The target was the tail assembly chaperone from Comamonadaceae.

Target sequence: MTKLVIGKSTPKSFALKVEVPTPHGLDEVNFEARHLPSTVWAKMREQHAEAIGKTVQTLFDAARQEAEKAHAAEQKDKPVAAKKPAGKKTAAAAATDAVDVSDADAKEAAITALIKPVKESDIASLRARHSAELIVQIVTGWDLDEPLGVDALVDMCDSYPGAAEAVFKAYNETREGLRLGN

Starting minibinder sequence: GLSEDEAQEELEEREKRKIRRDFKKLAKRAKGFKQTLKDTLDEIRGMYGSSFDDVFDELEEEIDQ

Predicted starting complex, target first:
Amino acid sequence: MTKLVIGKSTPKSFALKVEVPTPHGLDEVNFEARHLPSTVWAKMREQHAEAIGKTVQTLFDAARQEAEKAHAAEQKDKPVAAKKPAGKKTAAAAATDAVDVSDADAKEAAITALIKPVKESDIASLRARHSAELIVQIVTGWDLDEPLGVDALVDMCDSYPGAAEAVFKAYNETREGLRLGN
Amino acid sequence: GLSEDEAQEELEEREKRKIRRDFKKLAKRAKGFKQTLKDTLDEIRGMYGSSFDDVFDELEEEIDQ
Repeated sequence: MTKLVIGKSTPKSFALKVEVPTPHGLDEVNFEARHLPSTVWAKMREQHAEAIGKTVQTLFDAARQEAEKAHAAEQKDKPVAAKKPAGKKTAAAAATDAVDVSDADAKEAAITALIKPVKESDIASLRARHSAELIVQIVTGWDLDEPLGVDALVDMCDSYPGAAEAVFKAYNETREGLRLGN
Repeated sequence: GLSEDEAQEELEEREKRKIRRDFKKLAKRAKGFKQTLKDTLDEIRGMYGSSFDDVFDELEEEIDQ
């Protein structure tokens, strides 16, 4: 039993036993974890969820931007008559909004057909990296042979899909005193 | 001011509203990637205690729609 530390002093780090789900059962990794204040941990949780969402959105936006570029390049190479027949649409559009909507729908369909699928493997790799970047902020050591670092943690999270959740769950419970360890 | 219990509950409700908002944005952009969304939601759930299970259960059901 140690004395409580408060104020600007850094509280003692603590041992964090994590049971990582694998196809062969639970495998143990023993971390050394930072004692983070509850407000710091809450902010980190919020930032992690937001970062995943923003980066996934960026992947989808980039795929669409590439499709828009490809569509524009195709229009540049077409005969003038095949390009936007603005004169026809202007006269008909004033009388029938359905024609303008149909032309916009045709453009959207053409762009959508050019969107290369965002791969689930890219999203999984991204998620593994964001998880590793959070874990490296809460741990300072582990008992595995590899040196602790973001790339090693990415490998763990990518190799074992339940690893990050197991780390976070154990960290939460240990911080709250549900697992008393030294 | 609020009591300690009331302050904690208010912080949790703010966190739940943010989780709900942020995840729905992600789900809209990643429509059609149900397993990826479920895996992401489970990982985020691990960062919270069981008092947040209601928002995570709600979001998980919405993924299946």

All structures were predicted, and every effect on binding was computed from the modelled interface rather than measured.

The first round tested R29S in the binder's first helix, where the arginine lay against target Q57 and formed a salt bridge with D61. The replacement was predicted to be highly damaging and was dropped. The variant could not be placed reliably on the target, perhaps because serine lacked the reach and charge to anchor this end of the helix.

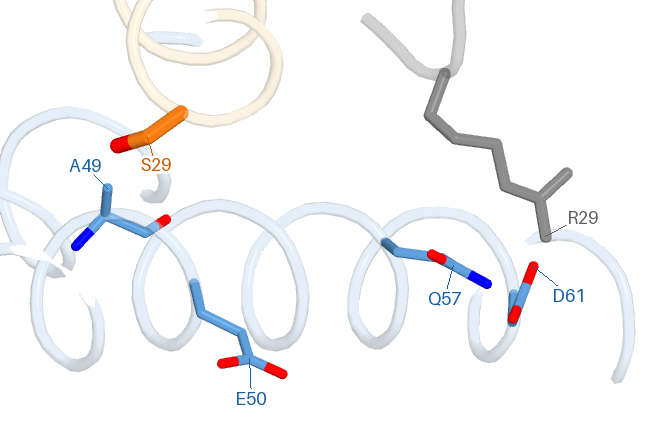
R29S laid onto the earlier pose near target Q57 and D61, with the old side chain gray, the new one orange and target residues blue. In every panel, a dashed line is a polar contact in that particular model; the text counts only contacts that most of the models share.

F33H altered the loop between the binder's helices, where phenylalanine touched target F60, V118, E120 and I123. Predicted affinity was much higher, and this became the best design so far. The binder shifted: H33 sat against target F60 and I115, and binder L11 and E15 both reached target A42, although the second helix lost hydrogen bonds to target S131 and K169. The smaller, more polar ring may have let the whole binder settle differently.

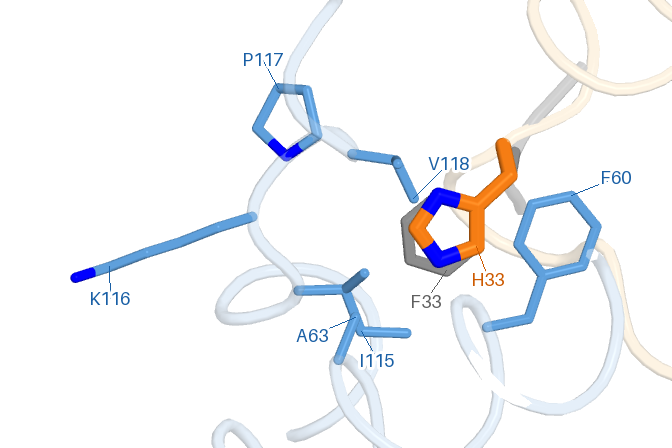
F33H near target F60 and I115, with the old binder laid onto the new pose.

Next, L37V shortened a second-helix leucine that rested on target F60. It was computed to be strongly unfavorable and was discarded. Valine kept no consistent target contact, and a salt bridge from binder K31 to target E108 disappeared. A short, β-branched side chain probably supported the helix and neighboring loop poorly.

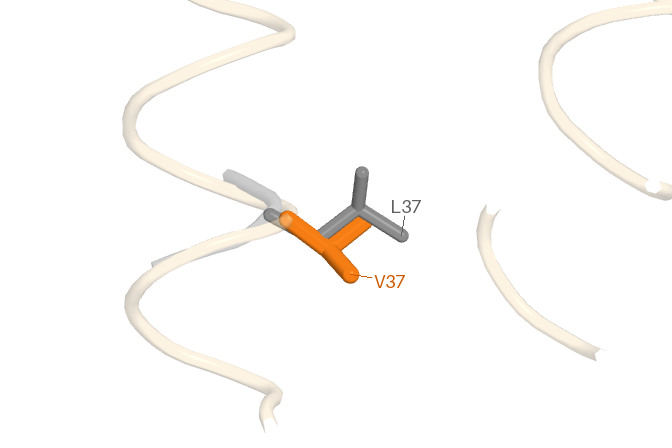
L37V, with the old binder laid onto the new pose and no target residue close enough to be drawn.

A30L enlarged a loop alanine that also touched target F60. Predicted binding was greatly reduced, so alanine stayed. Leucine still met F60, but binder L26 no longer did, and binder L11 left target S38 and A42. The extra bulk likely nudged the first helix out of position.

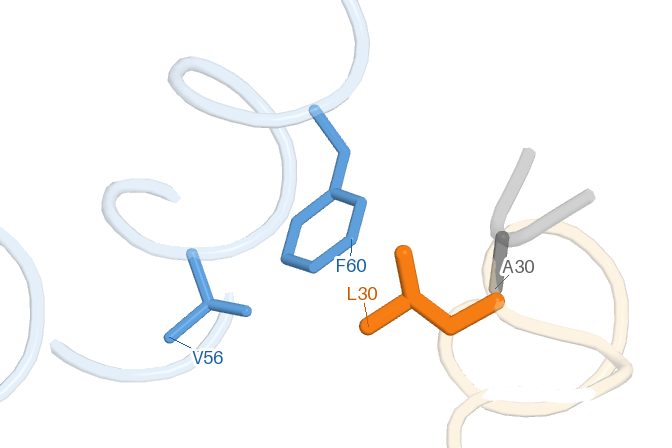
A30L beside target V56 and F60.

E15H replaced a first-helix glutamate that paired with target R45 and touched A42 and the like-charged E46. This was predicted to destabilize the complex severely and was not retained. Histidine contacted only E46, and binder L11 lost its hold on target S38 and A42. Beyond removing a salt bridge, the rigid ring may have fitted badly between the helices.

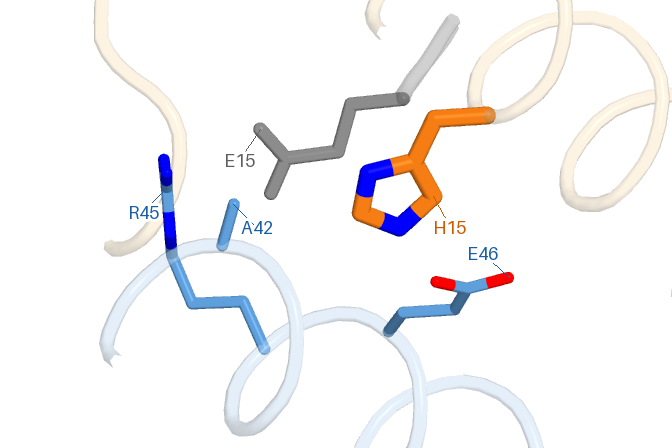
E15H among target A42, R45 and E46.

R29S was then tested in the F33H background, where arginine touched and hydrogen-bonded to target Q57 and paired with D61. Predicted affinity was lower, and arginine was kept. Serine still touched Q57 and hydrogen-bonded to D61, but binder L11 and E15 lost contact with target A42. A short, neutral hydrogen bond seemed an incomplete substitute for the charged pair.

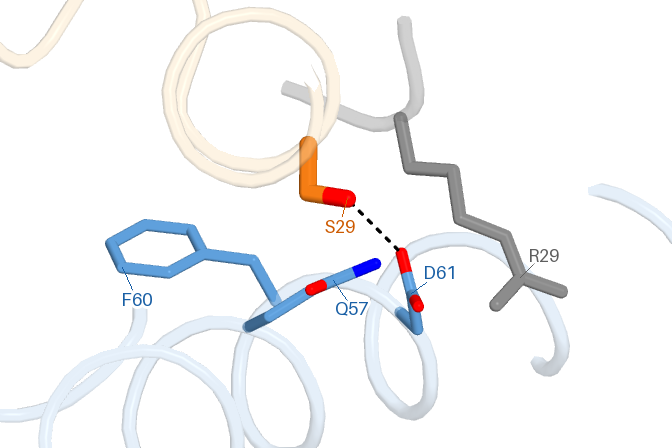
R29S near target Q57, F60 and D61.

In the second helix, G46S added a side chain where glycine only grazed target E165 and F168. The replacement was predicted to be advantageous and was carried forward. Serine rested against E165, while binder M47 gained a backbone hydrogen bond to target R45. Serine may have filled a small gap and made the helix less flexible than glycine did.

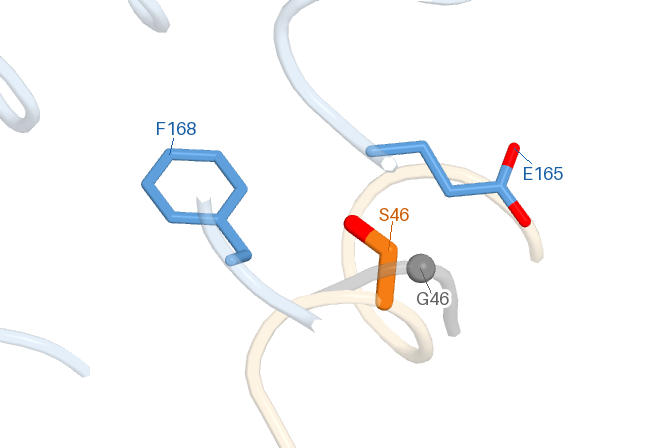
G46S beside target E165 and F168.

E43F exchanged a glutamate that lay along target R127, formed a salt bridge with it and hydrogen-bonded to S131. Predicted binding was improved, making F33H/E43F/G46S the best design so far. Phenylalanine nestled among target I52, L126, R127 and H130, and binder T36 and T40 reached target V118 and V56, respectively. This partly hydrophobic site probably preferred an uncharged, nonpolar occupant, since partly burying a carboxylate can cost more than its salt bridge returns.

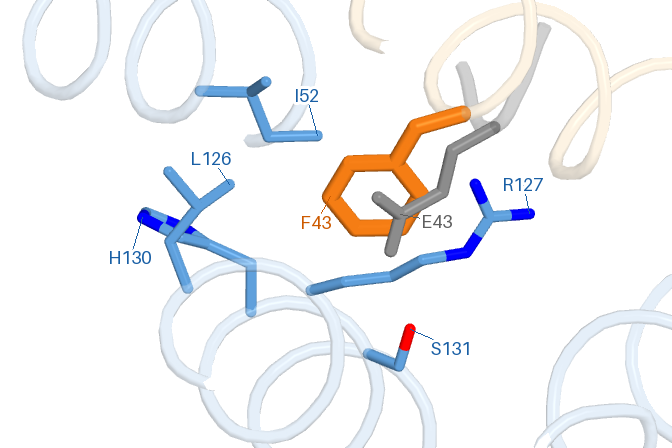
E43F among target I52, L126, R127, H130 and S131.

L26M changed a first-helix leucine touching target V56, Q57 and F60. Predicted binding was essentially unchanged, and leucine remained. Methionine kept V56 and Q57, while binder R29 picked up contact with F60. The two similarly sized hydrophobic residues appeared interchangeable here.

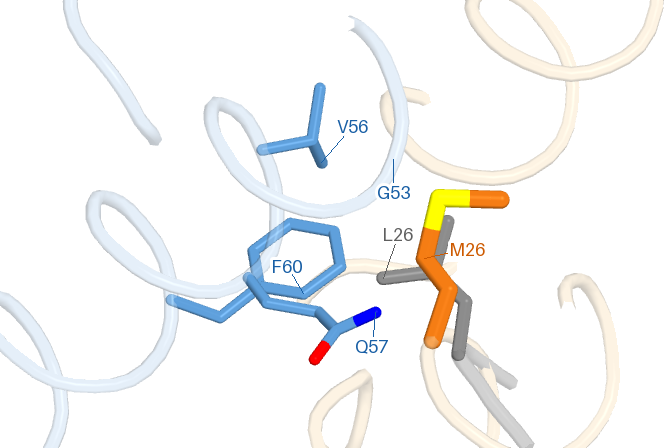
L26M near target V56, Q57 and F60.

F43V trimmed the ring that contacted target I52, L126, R127 and H130. It was predicted to be tolerated, without benefit, and was not adopted. Valine touched only R127, suggesting that the earlier gain owed more to removing glutamate than to the ring's additional contacts.

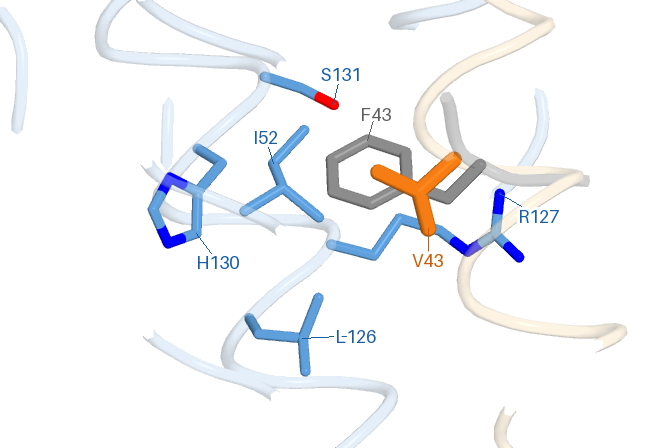
F43V near target I52, L126, R127 and H130.

H33K put lysine in place of the loop histidine that sat against target F60 and I115. Predicted affinity was far lower, so histidine was retained. No reliable bound arrangement emerged, leaving the cause uncertain, but a flexible, positively charged chain plausibly suited this hydrophobic patch poorly.

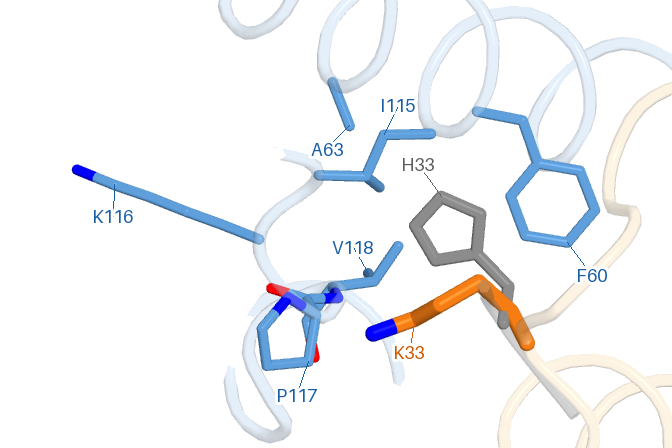
H33K laid onto the earlier pose near target F60 and I115.

F43M again replaced the phenylalanine lying among target I52, L126, R127 and H130. The change was computed to be neutral and was set aside. Methionine preserved all of these contacts except H130, consistent with a site that accepted nonpolar side chains of varied shape.

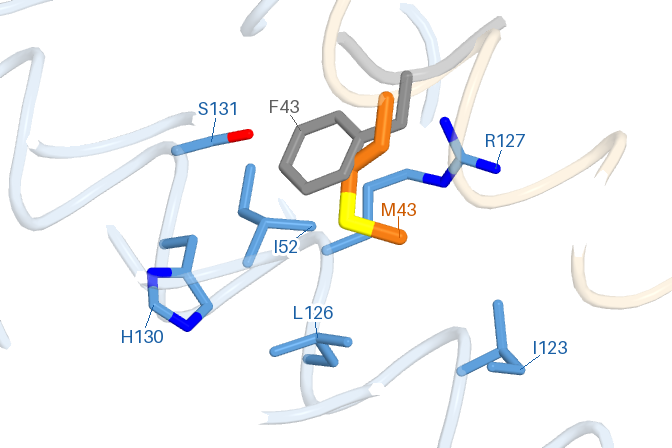
F43M among target I52, L126, R127 and H130.

Y48F removed the hydroxyl from a tyrosine that lay against target R45, just beyond the binder's second helix. Predicted affinity stayed about the same, and tyrosine was left in place. Phenylalanine made the same contact, implying that the hydroxyl contributed little.

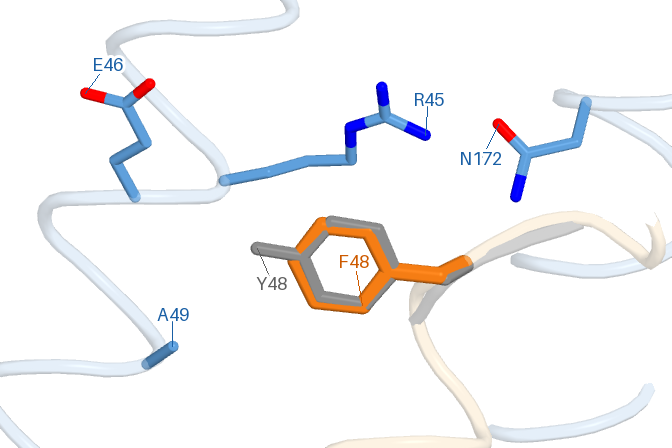
Y48F beside target R45.

L37Y introduced a larger side chain where leucine now only brushed target F60. It was predicted to be tolerated but offered no advantage and was not kept. Tyrosine was just as marginal to the interface, and binder T36 and T40 lost their contacts with target V118 and V56. Given the valine result, this position may have mattered mainly for the binder's own shape.

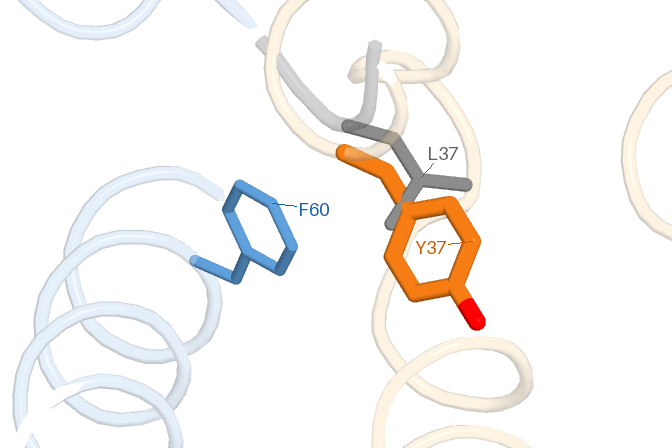
L37Y near target F60.

K31N replaced a loop lysine that paired with target E108 and touched T112. Predicted binding was unchanged, so lysine stayed. Asparagine gave up the salt bridge and hydrogen-bonded to T112, apparently an even trade between polar contacts.

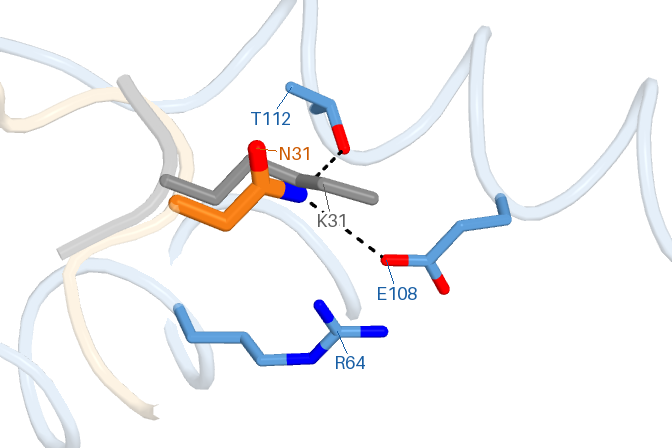
K31N near target E108 and T112.

E15M revisited the glutamate that paired with target R45 and touched A42 and E46. It was predicted neither to stabilize nor to destabilize the complex, and was not taken forward. Methionine contacted only A42, yet the salt bridge appeared dispensable, perhaps because repulsion from E46 vanished with it. Histidine's penalty therefore more likely reflected its shape.

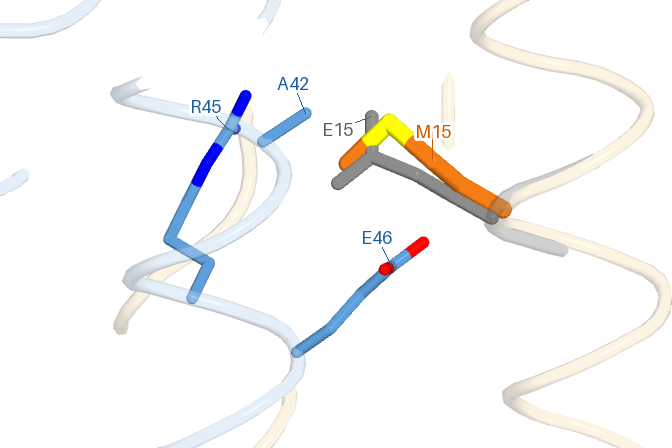
E15M among target A42, R45 and E46.

K18L changed a first-helix lysine that lay against target E46 and paired with E50. Predicted affinity was similar, and the replacement was not adopted. Leucine kept the E46 contact, and a new salt bridge from binder R14 to E46 may have offset the lost one.

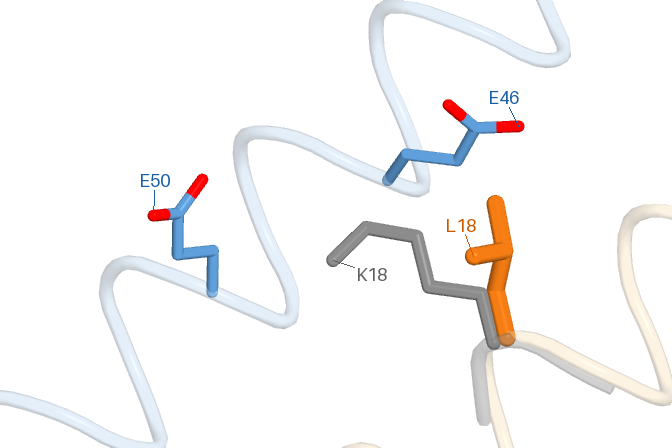
K18L near target E46 and E50.

The best design overall was F33H/E43F/G46S, with a confidently modelled interface and much higher predicted affinity than the starting design.

Final sequence: GLSEDEAQEELEEREKRKIRRDFKKLAKRAKGHKQTLKDTLDFIRSMYGSSFDDVFDELEEEIDQ

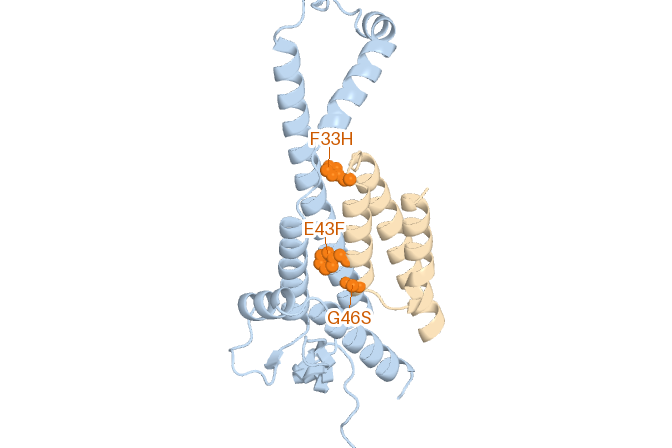
The final complex, with the target pale blue, the binder pale orange and the side chains that differ from the start as orange spheres.

The predictions favored a binder that gathered L26, A30, H33 and T36 around target F60, with arginine at 29 reaching target D61. In this region, position 30 did better small, position 26 accepted leucine or methionine, and histidine outperformed both phenylalanine and lysine at 33. On the second helix, they favored a nonpolar residue at 43, facing target I52, L126 and R127, and serine over glycine at 46, beside target E165. Binder L11, against target S38 and A42, and M47, among target A49, I52, L134 and F168, extended the modelled interface, though neither was varied. The salt bridges from binder positions 15, 18 and 31 were individually replaceable, as was the hydroxyl at 48. The choices to avoid, by these predictions, were histidine at 15, serine at 29, leucine at 30, lysine at 33, valine at 37 and glutamate at 43.